# Fitting Two Helices to a Transcobalamin-like Domain

How do you cover a surface where aromatic rings and greasy side chains lie right beside charges and exposed backbone? Burying the first kind generally pays, while taking water from the second has a price. That is the problem posed by our target, a transcobalamin-like C-terminal domain-containing protein from Lactobacillales.

Here is the target: MNKGFKTGFLALVALLLVACSQGGDQAPSSKVQKADHQVRLIVKEDTNTIDEKVSFDKGDTVLEVLKDNYEVKEKAGFITAIDGIEQDTKANKYWLFKVNGKMAEKGANQITVKDGDKIEFYQDVLN

And here is the starting minibinder, 78 residues long: SNEPLTEEQREALKELLSTLQKERSIMNDAVDFNDKVVASDKASDEAKELSEKTIKVLIQIMIDHVVSMKKIKKRLNQ

Here is the predicted structure of the unmutated complex.
Amino acid sequence: MNKGFKTGFLALVALLLVACSQGGDQAPSSKVQKADHQVRLIVKEDTNTIDEKVSFDKGDTVLEVLKDNYEVKEKAGFITAIDGIEQDTKANKYWLFKVNGKMAEKGANQITVKDGDKIEFYQDVLN
Amino acid sequence: SNEPLTEEQREALKELLSTLQKERSIMNDAVDFNDKVVASDKASDEAKELSEKTIKVLIQIMIDHVVSMKKIKKRLNQ
Repeated sequence: MNKGFKTGFLALVALLLVACSQGGDQAPSSKVQKADHQVRLIVKEDTNTIDEKVSFDKGDTVLEVLKDNYEVKEKAGFITAIDGIEQDTKANKYWLFKVNGKMAEKGANQITVKDGDKIEFYQDVLN
Repeated sequence: SNEPLTEEQREALKELLSTLQKERSIMNDAVDFNDKVVASDKASDEAKELSEKTIKVLIQIMIDHVVSMKKIKKRLNQ
């Protein structure tokens, strides 16, 4: 006789599903655009690697592209967490990134992205 | 293949890595101190502004340190 709570919960879930599942009309477009503003954004979250092409606006920095796609904590362009995965300064474990296979030597807020850039974020222990 | 490090060169790089780690620890403490000044109800506006500028400088130096530490680690692993 202990099922009344679950019955009410299921009704709420059903209503939400109808509202969310029929988003935009994304019919394929053959529209020719002058330039496609995309980068390949790779984020290594522990054992998971997320590897996606994402759009950007002209003039965007690496930091802006990252923030548009992930939850980021940073201080003056130094990234301290991505999606709640934090650095560990006691273990010398930091978020680093590469642009086109080369380690970045400036803050993510100081590097403007270009079409076709490959940007890879990862943690490394620097002992 | 790259030229191997001599033992003397290897020890010098290990000492430099250790020094950079110590300096970064000190800079982390300095950033933490200045964060407290910025958040303080008792600090003047002038003190807060100076602390904000100091944090930005310390962060840039810490970025340079992390880059250097990565380069040293890479060389030591060759």

Every structure and outcome here is a computed prediction, and none is measured at the bench. We compare each mutant with the reference, meaning the best design so far. Among the residues we will meet, those numbered 75 and above are the target's, and the rest are the binder's.

## The target's tail and charged side chains

We begin in the binder's first helix with Gln21 to Arg, which is strongly disfavored by the calculation. Glutamine hydrogen bonds to the backbone of Leu126, in the target's tail. Arginine may be too long for that job, but the mutant has no reliable placement from which to judge.

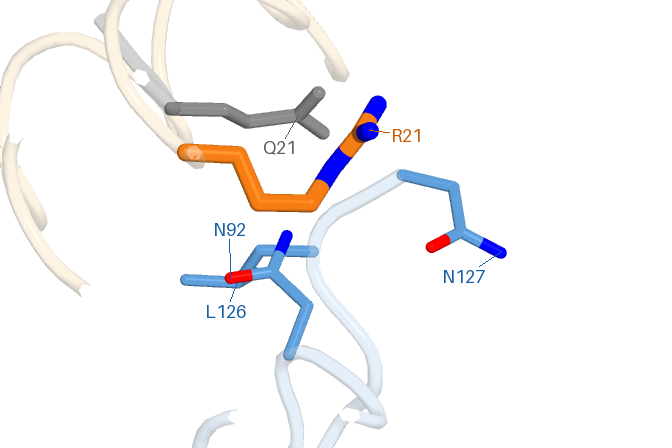
Gln21 to Arg, with the old side chain gray, the new one orange, and the target's Asn92, Leu126 and Asn127 blue. Only one of the repeated predictions is pictured each time, with dashes for its possible hydrogen bonds; only those that persist from model to model count as bonds in the text.

Further along that helix, Asp35 to Leu is predicted to diminish binding. Aspartate forms a salt bridge with the target's Lys75, which leucine cannot do. That is the likely cost, though the new arrangement is uncertain.

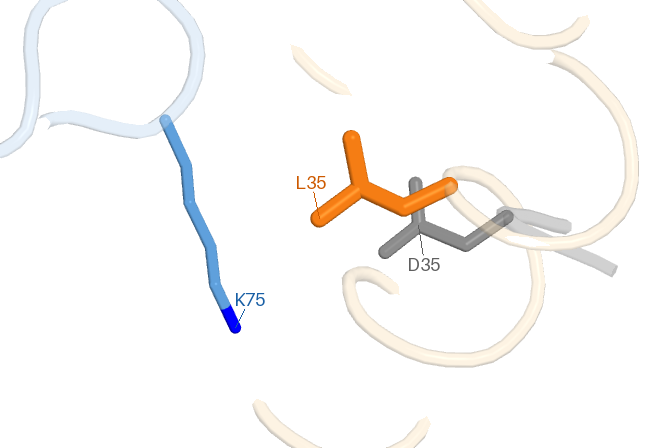
Asp35 to Leu beside the target's Lys75.

On the second helix, Val67 to Glu comes out far behind in the prediction. Valine rests against the target's Glu105, so we might suspect repulsion between two acids. No dependable complex emerges to check that.

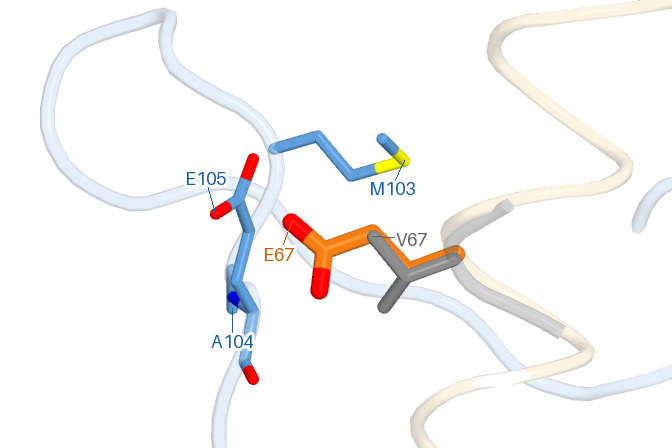
Val67 to Glu, overlaid on the earlier pose, near the target's Met103, Ala104 and Glu105.

## Around the target's Leu96 and Thr89

Now take Lys70 to Gln, also in the second helix, which is expected to enhance affinity greatly. Lysine lies against the target's Leu96, Met103 and Leu126 and pairs with Asp124. Glutamine keeps those nonpolar neighbors and trades the salt bridge for a hydrogen bond to Tyr122. Elsewhere, the binder's Arg24 reaches Thr89 and its Ile63 reaches Gly107. Plausibly, this greasy patch accommodates a neutral group more easily than a charge. This mutant becomes the reference.

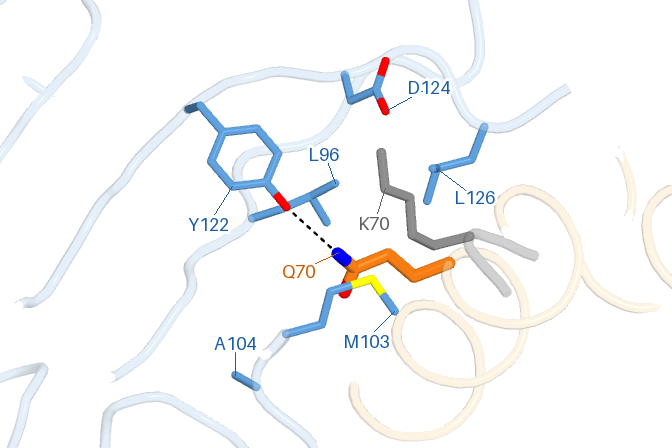
Lys70 to Gln among the target's Leu96, Met103, Tyr122, Asp124 and Leu126.

Ser25 to Ile, in the first helix, leaves the prediction about where it is. Neither side chain keeps a steady hold on the target.

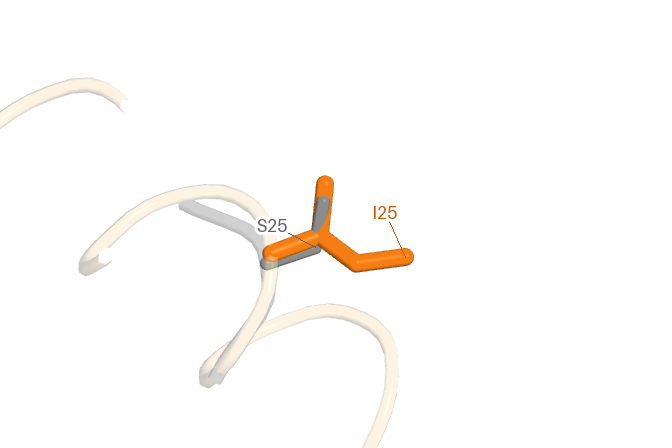
Ser25 to Ile, with no target residue near enough to draw.

## From the target's Ala76 to its tail and Glu105

Ile59 to Ala, in the second helix, also comes out level. Isoleucine touches the target's Lys75 and Ala76, alanine only Ala76. Meanwhile the binder's Arg24 gains Phe78 but gives up Thr89 and its hydrogen bond to Tyr94, so gains and losses may cancel. Ile59 stays.

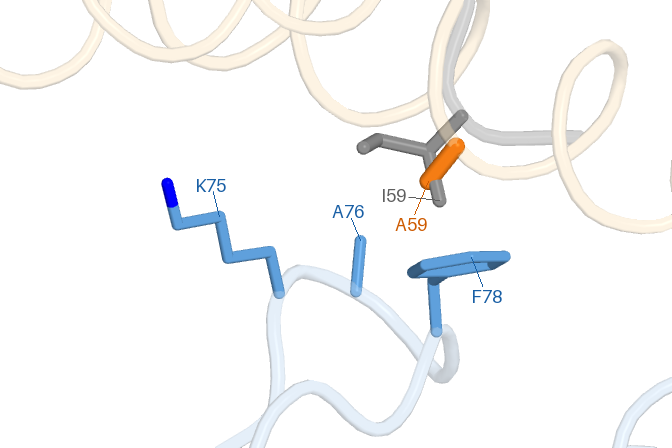
Ile59 to Ala beside the target's Lys75, Ala76 and Phe78.

Gln21 to Leu is expected to reduce affinity sharply. Leucine still touches the target's Asn92 and adds Asn127, but its side chain cannot hydrogen bond to the backbone of Leu126. The binder's Val66 and Met69 also lose touch with Tyr94. Packing alone seems a poor substitute for a polar anchor here.

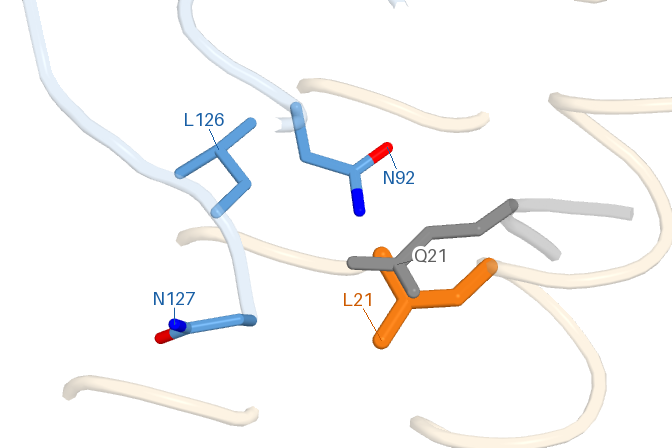
Gln21 to Leu near the target's Asn92, Leu126 and Asn127.

The calculation heavily disfavors Ile59 to Asp. Aspartate keeps the same target neighbors, Lys75 and Ala76, yet forms no salt bridge with the lysine, so it probably sheds water without compensation. Farther off, the hydrogen bond from the binder's Gln70 to Tyr122 disappears.

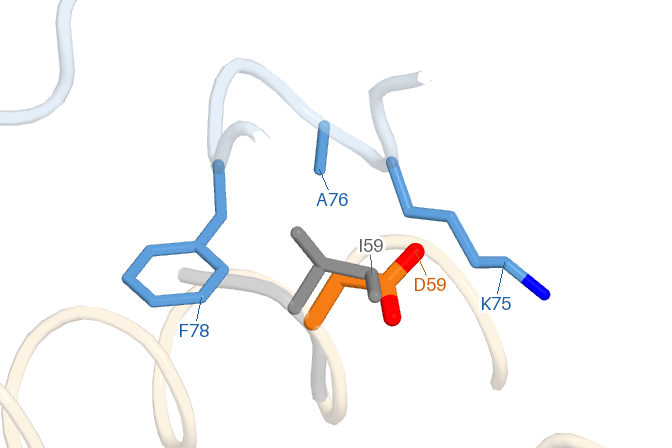
Ile59 to Asp with the target's Lys75, Ala76 and Phe78.

One helical turn along, Ile63 to Gln falls far behind in the prediction. Isoleucine spans the target's Gly77, Phe78 and Gly107, whereas glutamine keeps only Phe78, and the binder's Gln60 loses its hydrogen bond to Gln110. Glycines let a neighbor approach closely, and a branched hydrocarbon apparently fills that space better than a flexible amide.

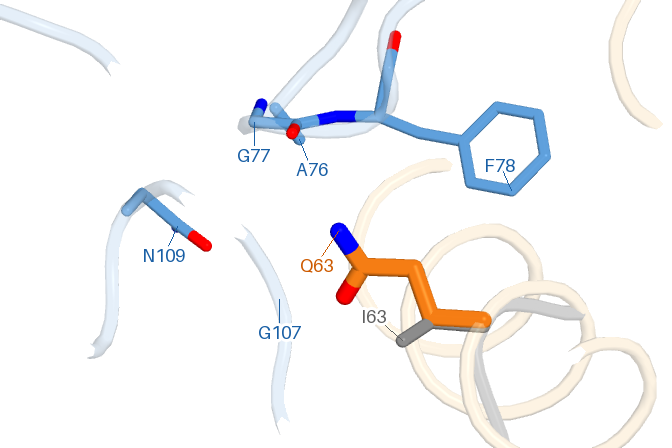
Ile63 to Gln, with the old binder overlaid on the new pose, near the target's Gly77, Phe78 and Gly107.

Val67 to Lys is predicted to diminish binding severely. You might expect lysine to pair with the target's Glu105, which valine merely leans on, but the binder cannot be placed with confidence. The contacts leave this result unexplained.

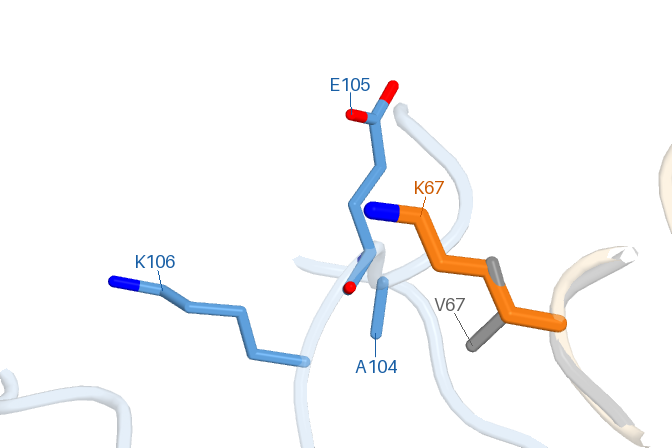
Val67 to Lys, overlaid on the earlier pose, near the target's Ala104, Glu105 and Lys106.

## The target's aromatic pair and its surroundings

Back on the first helix, Arg24 to Met is favored by the calculation. Arginine contacts the target's Thr89 and Tyr94, hydrogen bonding to the latter. Methionine gives up that bond and lies against both Phe78 and Tyr94, while the binder's Ile59 also reaches Phe78. A flexible, uncharged side chain seems to suit these rings. Met24 joins Gln70 in the reference.

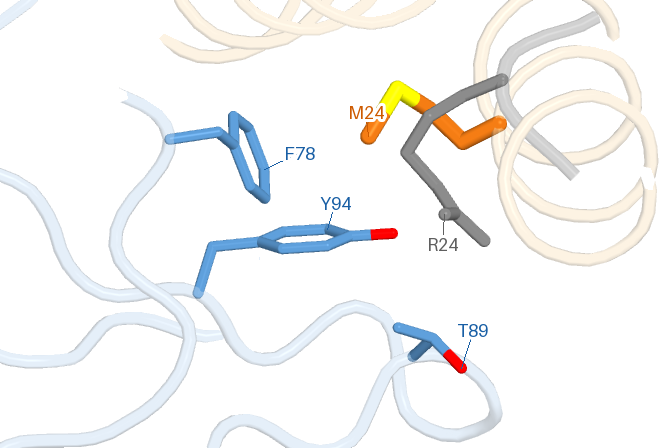
Arg24 to Met beside the target's Phe78, Thr89 and Tyr94.

On this background, Ser25 to Ile makes no appreciable difference to predicted binding. Isoleucine now touches the target's Thr89, where serine has no steady partner, and the binder's Asn28 hydrogen bonds to Gln87. So added contacts need not bring an advantage, and we keep serine.

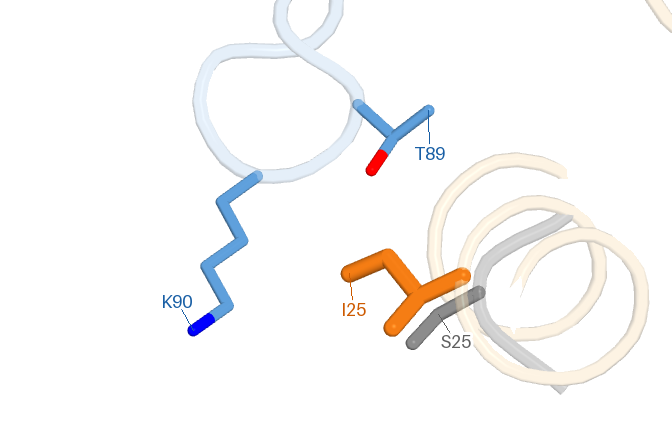
Ser25 to Ile near the target's Thr89 and Lys90.

Ile55 to Lys, in the second helix, is neither favored nor disfavored. Position 55 loses its contact with the target's Lys75, but the binder's Asp32 forms a salt bridge to that lysine, perhaps making up the difference.

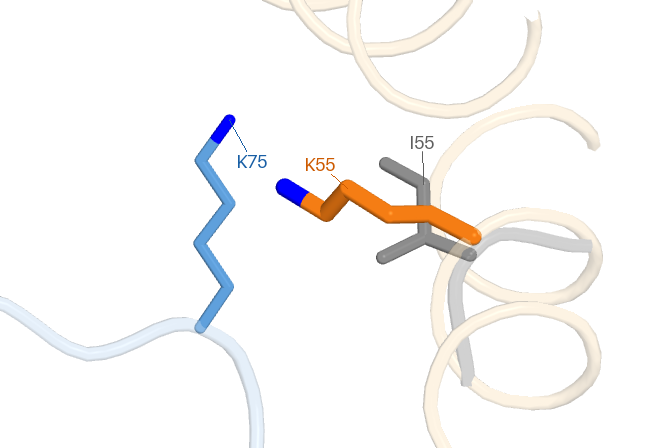
Ile55 to Lys beside the target's Lys75.

With Met24 present, Ile59 to Ala is predicted to boost binding. Alanine lets go of the target's Lys75 and Phe78 and keeps Ala76. The binder's Asn28 gains a hydrogen bond to Gln87, while its Val66 leaves Tyr94. Recall that this change is neutral alongside Arg24, so its value depends on position 24. Perhaps a smaller side chain lets the helices settle once methionine covers the rings, though the contacts do not establish that. We carry Ala59 forward.

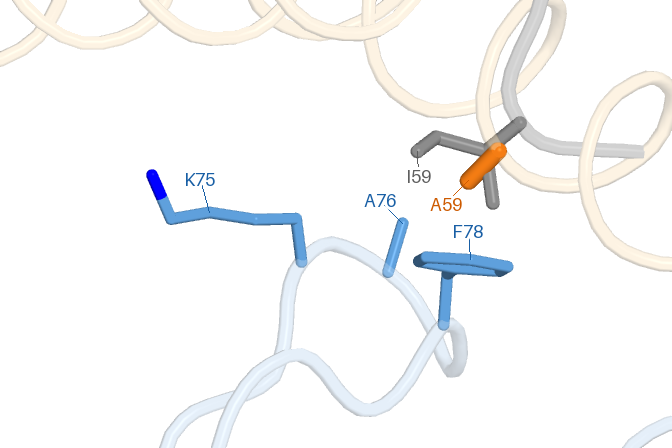
Ile59 to Ala near the target's Lys75, Ala76 and Phe78.

## The target's nonpolar patch and the loops around the site

Gln70 to Phe comes out even with the reference. The ring keeps the target's Leu96 and Met103 but loses Leu126, as the binder's Val66 picks up Tyr94 and Leu96. This fits the idea that being uncharged matters more at position 70 than having an amide.

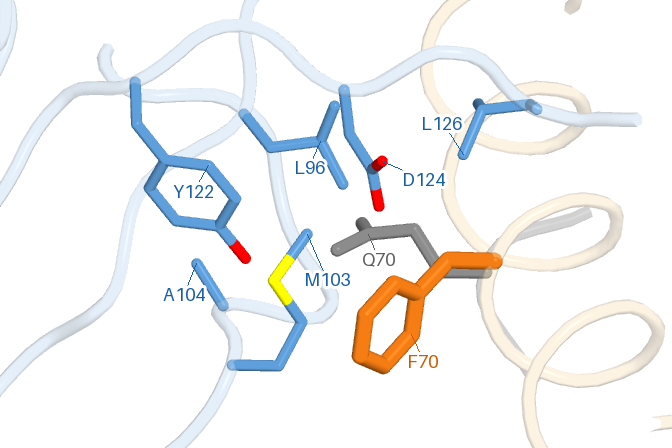
Gln70 to Phe among the target's Leu96, Met103, Tyr122 and Leu126.

A turn away, Lys73 to Arg leaves expected affinity essentially unchanged. Both side chains pair with the target's Asp124, hydrogen bond to the backbone of Val125 and rest on Leu126. Arginine also reaches Asn127, with no evident benefit.

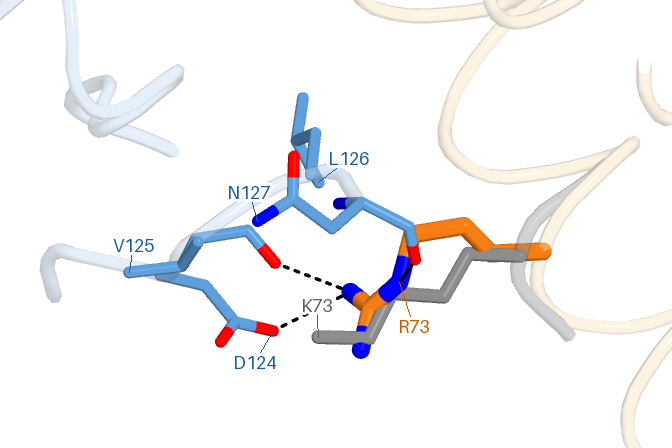
Lys73 to Arg along the target's Asp124, Val125, Leu126 and Asn127.

Val67 to Lys, made on the present reference, is a draw in the prediction. Like valine, lysine lies against the target's Glu105 without a salt bridge. Its earlier heavy penalty vanishes with Met24 and Ala59 in place, although we cannot say whether it takes one or both. Valine stays.

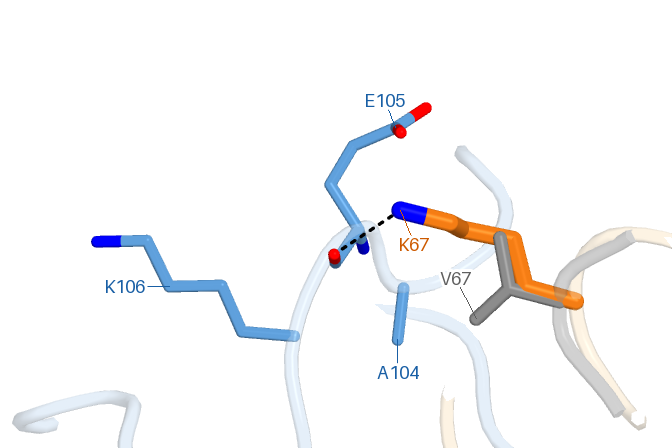
Val67 to Lys beside the target's Ala104, Glu105 and Lys106.

Ala59 to Asp is expected to reduce affinity. Position 59 exchanges the target's Ala76 for Lys75 and Phe78, while the binder's Val31 loses Lys75 and its Val66 loses Phe78. Again no salt bridge forms, suggesting that the buried charge goes unrewarded.

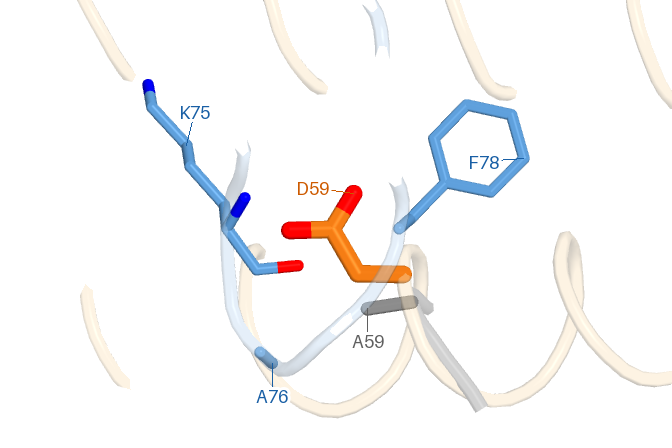
Ala59 to Asp with the target's Lys75, Ala76 and Phe78.

For Gln21 to Thr, the calculation shows no real preference. Threonine replaces the hydrogen bond to the target's Leu126 backbone with one to Asn92, and the binder's Gln70 bonds to Tyr122, a link the reference lacks. Set beside arginine and leucine, this suggests that position 21 needs a neutral hydrogen-bonding group, whose partner can vary.

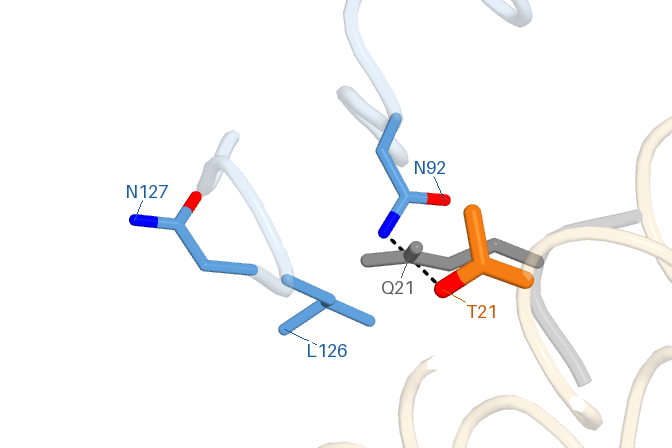
Gln21 to Thr near the target's Asn92, Leu126 and Asn127.

## The whole interface

The best design of the series combines Arg24 to Met, Ile59 to Ala and Lys70 to Gln. It comes out far ahead of the start in the prediction, with a confidently modelled interface.

Here is its sequence: SNEPLTEEQREALKELLSTLQKEMSIMNDAVDFNDKVVASDKASDEAKELSEKTIKVLAQIMIDHVVSMQKIKKRLNQ

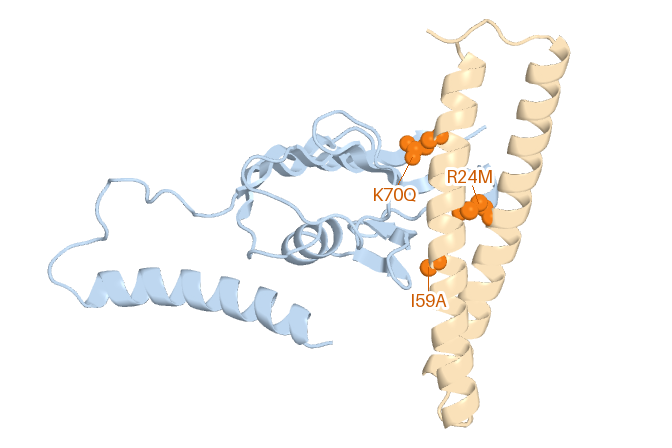
The final complex, with the target pale blue, the binder pale orange, and side chains that differ from the start as orange spheres.

So what does this target want? At the center, the predictions favor uncharged side chains: methionine at binder position 24 against the target's Phe78 and Tyr94, isoleucine at 63 against Phe78 and Gly107, and glutamine or phenylalanine at 70 over Leu96 and Met103. With Met24 present, they favor a small alanine at 59, facing Ala76.

Around that center, they favor polar anchors: glutamine or threonine at 21, and aspartate at 35 for the target's Lys75. Lysine and arginine serve equally at 73 beside Asp124, and positions 25 and 55 tolerate the changes tried.

They advise against arginine or leucine at 21, leucine at 35, aspartate at 59 and glutamine at 63. At 67, valine is the safer choice, since glutamate is strongly disfavored and tolerance for lysine depends on the rest of the binder.